The target is a bacterial YkgJ family cysteine cluster protein.

Target sequence: MKDNNPKSPKTLKNKYKPSKPCSCEVCVGFCKRPSWWTVEEAGLAIESGYAKRMMLEMAPELTFGVLSPAFKGCEGNFALNTFSKNGCNFFKDNLCELHGTGLQPFECRISHHDRPGMGKKCHADIEKDWNTQSGQSLIMKWGNITGLWVRYQIRNF

Starting binder sequence: MSIILEILLRDSELLASEVKKIKKASPEKREIAKKRIREAIKEFGFENLDPEIQRILREFFDV

In silico complex, binder last:
């Protein structure tokens, strides 16, 4: 499967510069909720051993999905809305485990109390990154790595 | 995507969660989702789905 979408992480980085670090309640709140990785970032997260701490969230039109840090309770599984109140599994005691690792999601890195709405603008561009053959191929690979597809096949066997 | 749609028709908790999201989406996105679900139903046969899946789908397709 080939990636025919020209969108790349370097293009997004040119459009969206990272925000200054901030520990205020608003900025910490951005880290409590899972933010979307780009496809490249999600690939690096898998290579770094985080596959079983990710979840698959489907677009409402069911034409593509996105990998993100999981809600607590959704690790290695589909995102379920009832678990969204549990927050991100990487967030503990006002600290994001991914901060400073280079694997903090792109959307989270550009969010800031002084840049309201910037995360939502970035979010739409990240959707375009996932709505590609490359993005969907990574999701299939992730489901194989985590055993998600096999778990459903065994469940139905 | 076909394995994901198959899973959706076999997991009632997941289907319920996705239907709630679809109902809140734009009319255009809702129709796209309905089309994809209908295509998956034709592949597996509505009568072969678990009763809870059937119930959710009947409600979702406004029957």
């Amino acid at each position: 499967m080939k990636d025919n979408n020209p969108k790349s992480p370097k293009t997004l980085k040119n459009k969206y510069k990272p925000s200054k670090p901030c520990s205020c309640e608003v900025c910490v709140g951005f880290c409590k909720r899972p933010s979307w990785w780009t496809v490249e970032e999600a690939g690096l997260a898998i290579e770094s051993g985080y596959a079983k701490r990710m979840m698959l969230e489907m677009a409402p039109e069911l034409t593509f999905g996105v990998l993100s840090p999981a809600f607590k309770g959704c690790e290695g599984n589909f995102a379920l809305n009832t678990f969204s109140k549990n927050g991100c599994n990487f967030f503990k005691d006002n600290l994001c485990e991914l901060h400073g690792t280079g694997l903090q999601p792109f959307e989270c890195r550009i969010s800031h109390h002084d840049r309201p709405g910037m995360g939502k603008k970035c979010h739409a561009d990240i959707e375009k990154d996932w709505n590609t053959q490359s993005g969907q191929s990574l999701i299939m690979k992730w489901g194989n790595i985590t055993g998600l597809w096999v778990r459903y096949q065994i469940r139905n066997f | 995507m076909s394995i994901i749609l198959e899973i959706l028709l076999r997991d009632s908790e997941l289907l319920a969660s996705e239907v709630k999201k679809i109902k809140k989406a734009s009319p255009e996105k809702r129709e796209i989702a309905k089309k994809r679900i209908r295509e998956a139903i034709k592949e597996f046969g509505f009568e072969n789905l678990d009763p809870e899946i059937q119930r959710i789908l009947r409600e979702f397709f406004d029957v």

All structures and binding outcomes here are computer predictions, and none has been measured.

## Design 1

What does K21I/A25I/I32Q/A33Y do to the starting binder? K21 hydrogen-bonds to the backbone of target M58, A25 rests on target P60, and I32 and A33 meet target E61, with A33 also reaching L62.

Prediction: This is expected to be a much weaker binder, so the start remains the running best. No reliable binding position emerges. Isoleucine cannot supply the lysine's side-chain hydrogen bond, but the responsible swap is unknown.

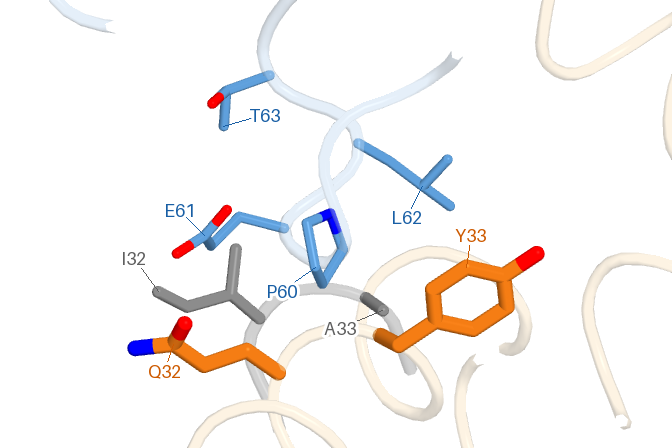
Binder swaps A33Y and I32Q beside target P60, E61, L62 and T63, with old side chains gray, new ones orange and target residues blue. Only one of the repeated predictions is pictured each time, with dashes for its possible hydrogen bonds; the text follows the consensus of the predictions, so the two can differ.

## Design 2

How does L14A/K29R/A33F/I37M fare? L14, in the binder's second helix, touches target F78. In the third, K29, A33 and I37 line target E61 and L62.

Prediction: Expected binding is about the same, and the swaps are dropped. The binder shifts: A14 keeps target F78, F33 moves to M58, R29 only grazes the target and M37 loses steady contact. Gains, including binder S2 bonding to the target's T63 backbone, may offset the losses.

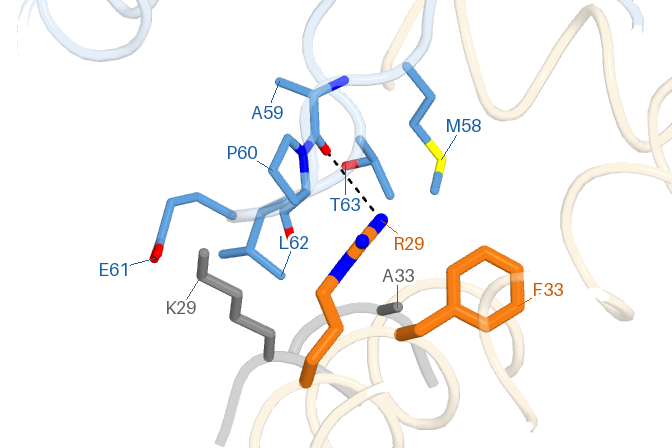
A33F and K29R near target M58, P60, E61 and L62.

## Design 3

What follows from M1F/L8G/K29R/I37F? M1 lies on target M58 and T63, K29 on E61 and I37 on L62, which binder L8 just brushes.

Prediction: The swaps are predicted to destabilize the complex greatly and are discarded. R29 forms salt bridges with target E61 and E127, and F37 keeps L62, but F1 and G8 hold no steady contact. Glycine may loosen the first helix, outweighing the new charge pairs.

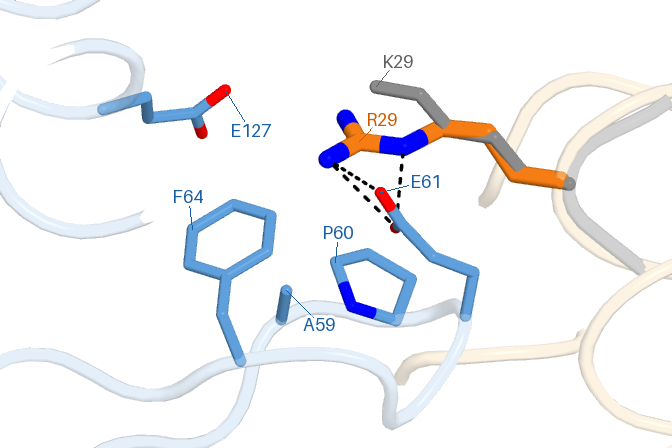
K29R with target P60, E61 and E127.

## Design 4

Where does I3P/S17D lead? I3, at the start of the first helix, sits on target M140 and W149, while S17 hydrogen-bonds to the target's N81 backbone.

Prediction: The pair is predicted to stabilize the complex, and this becomes the running best. P3 keeps both partners and adds target I154 and F157. D17 retains the hydrogen bond and packs against target L80 and N81, while binder E6 and I7 also reach I154. Proline is well tolerated at a helix start and may seat this end more snugly, though either swap could be responsible.

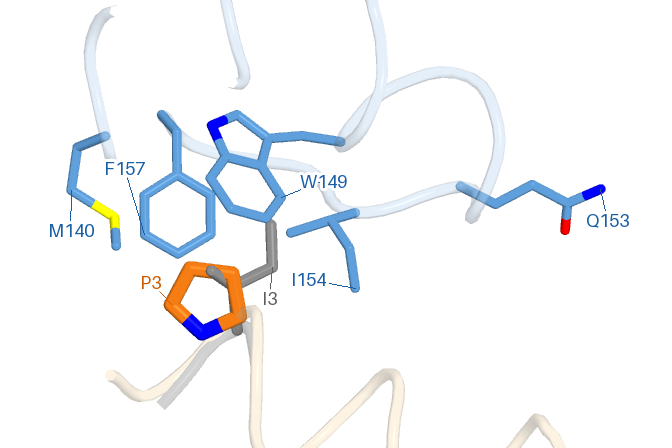
I3P among target M140, W149, I154 and F157.

## Design 5

Does E6M/R10L alter the first helix's hold? E6 leans on target I154, and R10 hydrogen-bonds to the backbone of target Y152.

Prediction: Complex stability is predicted to stay roughly level, so the running best is still design 4. M6 keeps target I154, while L10 loses the bond and only skims Y152 and I154. That bond appears dispensable, or a new contact between binder I4 and target M140 compensates.

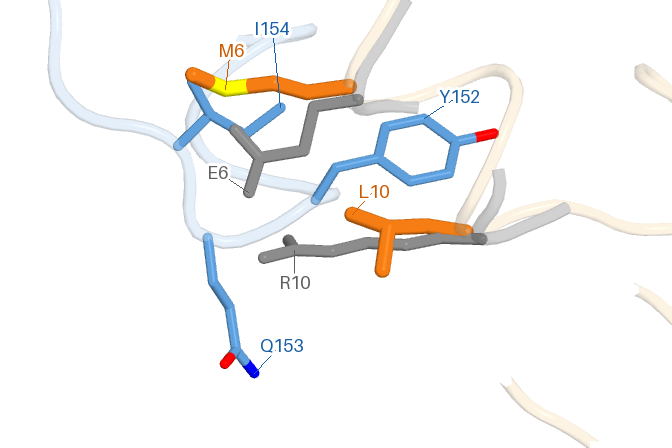
R10L and E6M beside target Y152, Q153 and I154.

## Design 6

What comes of S2P/I7V/D11E/I22L? S2 has no steady partner, and I7 nestles among target F78, W149, Y152 and I154. D11, in the following loop, hydrogen-bonds to target Y152, and I22 covers target P60 and L62.

Prediction: A weaker binder is expected, and the swaps are left behind. P2 stays free, V7 loses target W149 and L22 loses L62. E11 touches target Y152 without the hydrogen bond, perhaps because glutamate is too long to align with it.

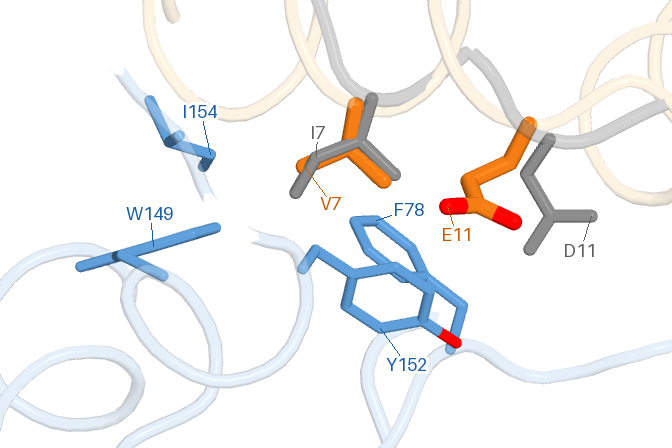
I7V and D11E near target F78, W149, Y152 and I154.

## Design 7

What is the effect of I4R/I32R? I4 packs among target L56, M58, F78 and W149, and I32 lies against target E61.

Prediction: Strong destabilization of the complex is predicted, so design 4 stands. R4 hydrogen-bonds to target Q136 but gives up W149, while R32 touches E61 without a salt bridge. Placing a charge among nonpolar residues can be costly, but these contacts do not explain so large a drop.

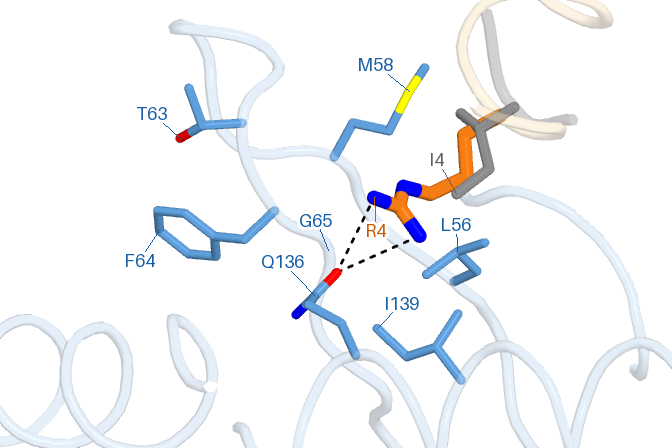
I4R with target L56, M58 and Q136.

## Design 8

How does the binder respond to I4V/E6G/K21R/I22K? I4 touches target L56, M58, F78 and W149, and E6 touches I154. K21 bonds to the target's M58 backbone, and I22 rests on P60 and L62.

Prediction: The result is expected to be a far weaker binder and is not kept. Its placement on the target is uncertain. A smaller side chain at 4 and a helix-loosening glycine at 6 are possible causes, but neither is tested alone.

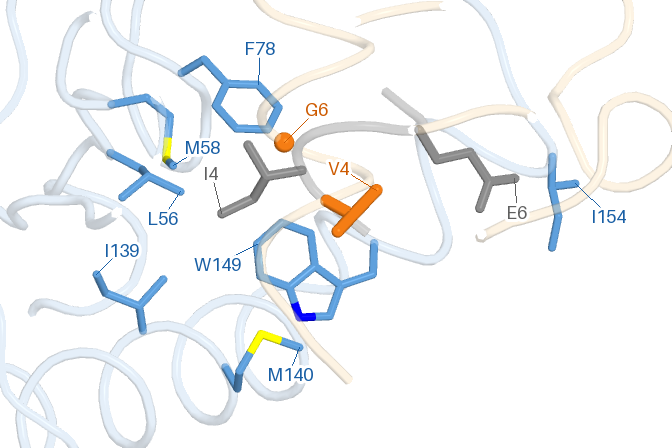
I4V and E6G near target M58, F78, W149 and I154.

## Design 9

What happens with E6R/E18S/K21R/A25H? E6 meets target I154, E18 lies along M58, K21 bonds to the M58 backbone and A25 touches P60.

Prediction: These swaps are predicted to destabilize the complex and are set aside. R21 and H25 preserve the old contacts, but R6 scarcely reaches target I154 and S18 has no steady partner. Serine may be too short to span the gap to target M58.

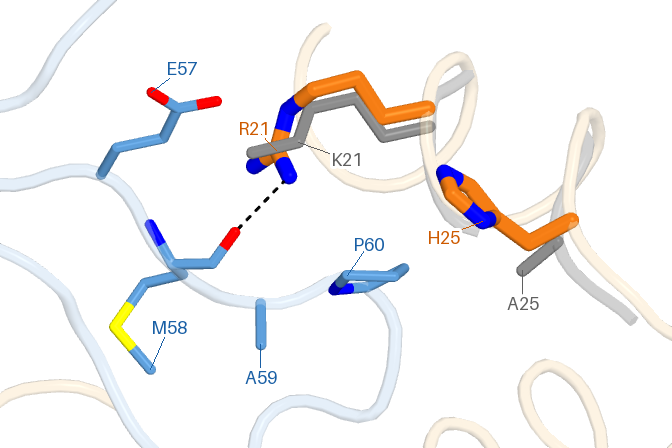
K21R and A25H along target E57, M58, A59 and P60.

## Design 10

What does L5A/A33M bring? L5 and A33 approach target L62 from the first and third helices, and A33 also touches target E61.

Prediction: This design is expected to be a weaker binder than the running best, which stays. M33 keeps the same partners, but A5 falls out of contact, and binder I22 also loses target L62. Trimming the leucine probably leaves that nonpolar side chain less well enclosed.

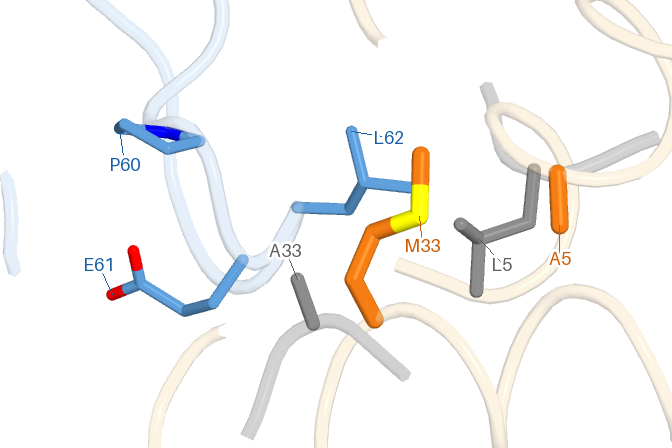
A33M and L5A around target P60, E61 and L62.

## Design 11

How does R10M/K21F compare? R10 and K21 hydrogen-bond to the target backbone at Y152 and M58, respectively.

Prediction: The pair is predicted to destabilize the complex and is dropped. M10 packs against target Y152 and F21 against P60, with both hydrogen bonds gone. Since design 5 tolerates losing the bond at position 10, K21F is the likelier cause.

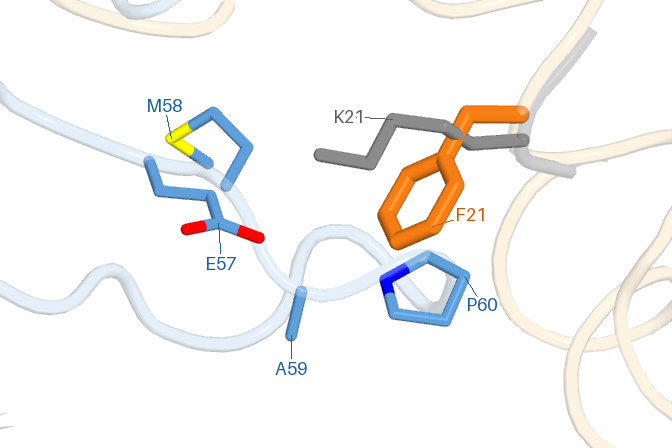
K21F beside target E57, M58, A59 and P60.

## Design 12

What results from L5W/E6L/D11Y/E18L? L5 touches target L62, E6 touches I154 and E18 touches M58, while D11 hydrogen-bonds to target Y152.

Prediction: A much weaker binder is expected, leaving the running best unchanged. W5 moves to target M58, F64 and G65, L6 loses steady contact, Y11 bonds to the Y152 backbone and L18 meets L62. Binder P3 also loses target M140 and I154, suggesting that the bulky tryptophan displaces the first helix.

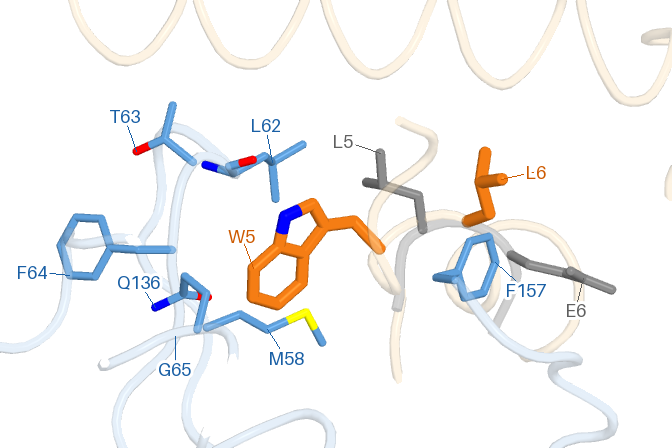
L5W and E6L near target M58, L62, F64 and G65.

## Design 13

Where does M1E/P3F/L14N/E18I leave binding? M1 has no steady partner, while P3 fits among target M140, W149, I154 and F157. L14 lies on target F78 and E18 on M58.

Prediction: The complex is predicted to be greatly destabilized, and no swap carries forward. E1 remains free, N14 adds a hydrogen bond to target Y152, and I18 adds L62. F3, however, retains only target M140, so phenylalanine may be too large for the niche that proline fills.

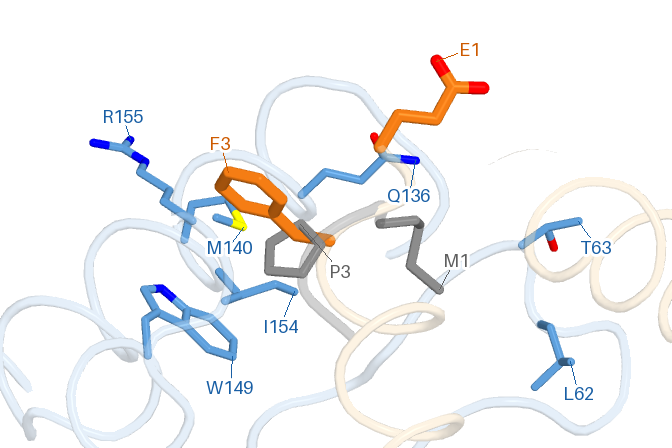
P3F and M1E near target M140, W149 and I154.

## Design 14

What does E6D/I7Y/D11E/E13N do? E6 touches target I154, and I7 sits among F78, W149, Y152 and I154. D11 bonds to target Y152, and E13 leans on L80.

Prediction: This is expected to be a far weaker binder, so design 4 remains in place. No dependable arrangement of the complex appears. Tyrosine could crowd the target's aromatic rings, and D11E accompanies a loss in design 6 too, but both explanations are tentative.

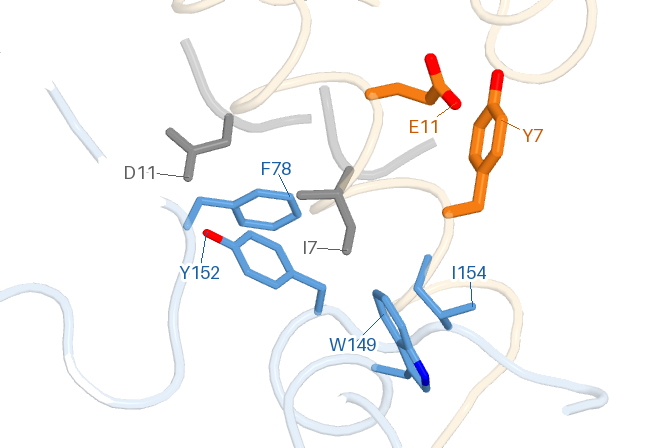
I7Y and D11E laid onto the earlier design's pose, beside target F78, W149, Y152 and I154.

## Design 15

What is the outcome of I7V/L14I/E18Q/I22T? I7 contacts target F78, W149, Y152 and I154, and L14 shares F78. Further along the second helix, E18 lies on target M58 and I22 on P60 and L62.

Prediction: A stronger binder is expected, and this becomes the running best. V7 keeps the aromatic partners and I14 keeps target F78, while binder I4 trades W149 for I139 and M140. Q18 hydrogen-bonds to the target backbone at M58 and A59, and T22 does so at P60. Amide and hydroxyl groups can donate bonds to exposed backbone carbonyls, which plausibly explains the gain, although no swap is isolated.

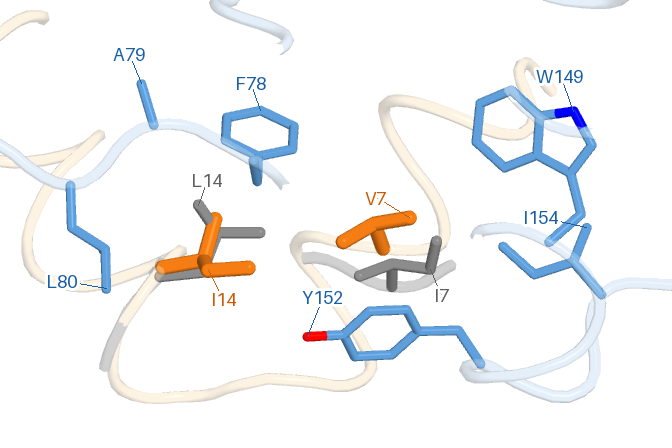
I7V and L14I among target F78, L80, W149 and Y152.

## Design 16

How does E6V/K29E affect the complex? E6 rests on target I154, and K29 rests on target E61.

Prediction: The swaps are predicted to destabilize it, so design 15 stays the running best. V6 keeps target I154, but E29 puts a negative charge close to target E61. Repulsion is a likely cause, and binder Q18 also loses its bond to the target's M58 backbone.

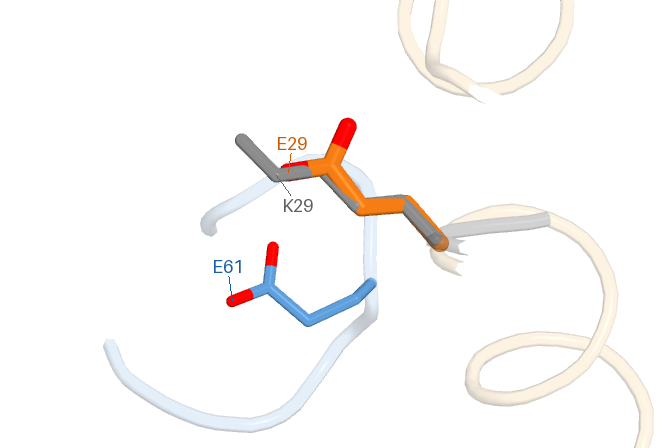
K29E next to target E61.

## Design 17

What follows from S2D/I4R? S2 has no steady contact, and I4 now packs among target L56, M58, F78, I139 and M140.

Prediction: Little change in stability is predicted, and the pair is not adopted. D2 grazes target M140. R4 loses target F78 and I139 but gains W149 and a hydrogen bond to Q136, while binder K21 forms a salt bridge with target E57. Arginine's long stem can apparently serve here, so the loss in design 7 may reflect I32R or the different surrounding sequence.

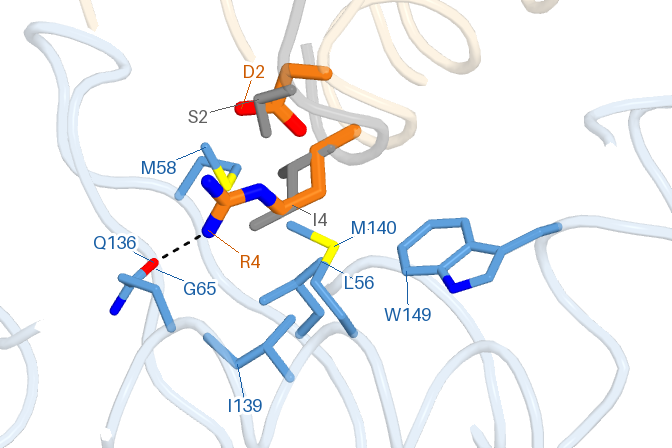
I4R and S2D near target M58, Q136, M140 and W149.

## Design 18

How does P3R/E6D/T22S/K29I fare? P3 contacts target M140, W149, I154 and F157, and E6 shares I154. T22 bonds to the target's P60 backbone, and K29 touches E61.

Prediction: The design is expected to be a much weaker binder and is discarded. It has no trustworthy position on the target. A long, charged arginine may suit proline's nonpolar niche poorly, though the other swaps could contribute.

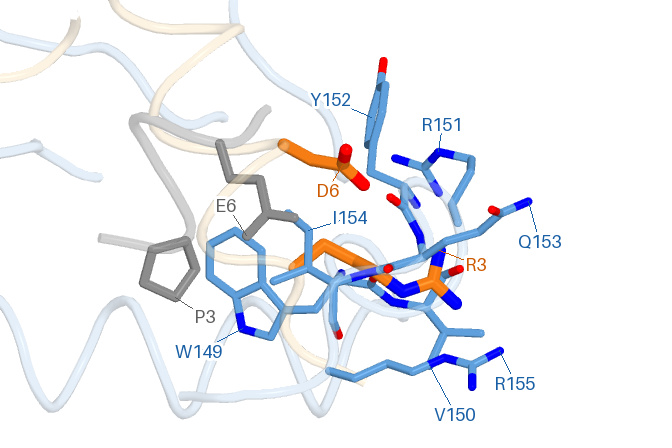
P3R and E6D laid onto the earlier design's pose, near target W149, Y152 and I154.

## Design 19

What comes of R10Y/I37M? R10 packs against target Y152 and bonds to its backbone, while I37 touches target L62.

Prediction: This is expected to be about as strong a binder as the running best, which is retained. Y10 trades the hydrogen bond for packing on target Y152 and I154, and M37 keeps L62. Both positions seem to accept other sizeable side chains.

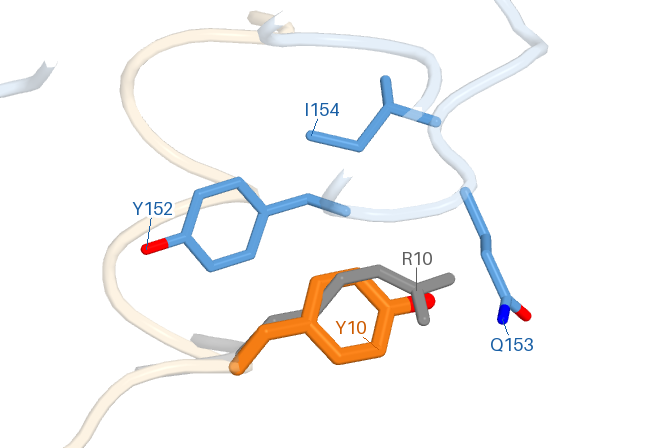
R10Y beside target Y152, Q153 and I154.

## What the predictions favor

The overall best is design 15, carrying I3P/I7V/L14I/S17D/E18Q/I22T. It is expected to be a much stronger binder than the start, and its interface is modelled with confidence.

Final binder sequence: MSPILEVLLRDSEILADQVKKTKKASPEKREIAKKRIREAIKEFGFENLDPEIQRILREFFDV

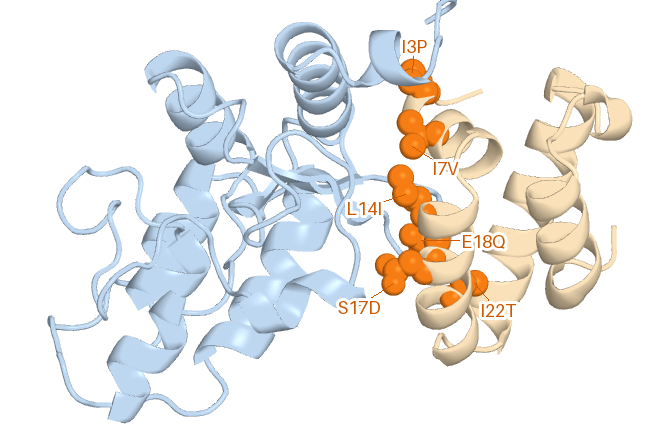
The final complex, with the target pale blue, the binder pale orange and side chains that differ from the start as orange spheres.

The predictions favor compact, nonpolar side chains on the binder's first helix: proline at 3 against target M140, W149, I154 and F157, isoleucine at 4, leucine at 5, and valine or isoleucine at 7 among the target's aromatic rings. Binder I14 adds packing on target F78.

Polar anchors flank this patch. Binder D11 bonds to target Y152, D17 to the N81 backbone, and Q18 and T22 to the backbone from M58 to P60. The third helix covers target E61 and L62, with binder R36 bonding to the L62 backbone. Positions 10 and 37 allow some variety.

Because swaps come in groups, the cautions are inferences. The predictions disfavor bulky replacements at binder positions 3, 5 and 7, glycine within the first helix, shortening L5 or residue 18, replacing D11 or K21, and a negative charge at 29 facing target E61.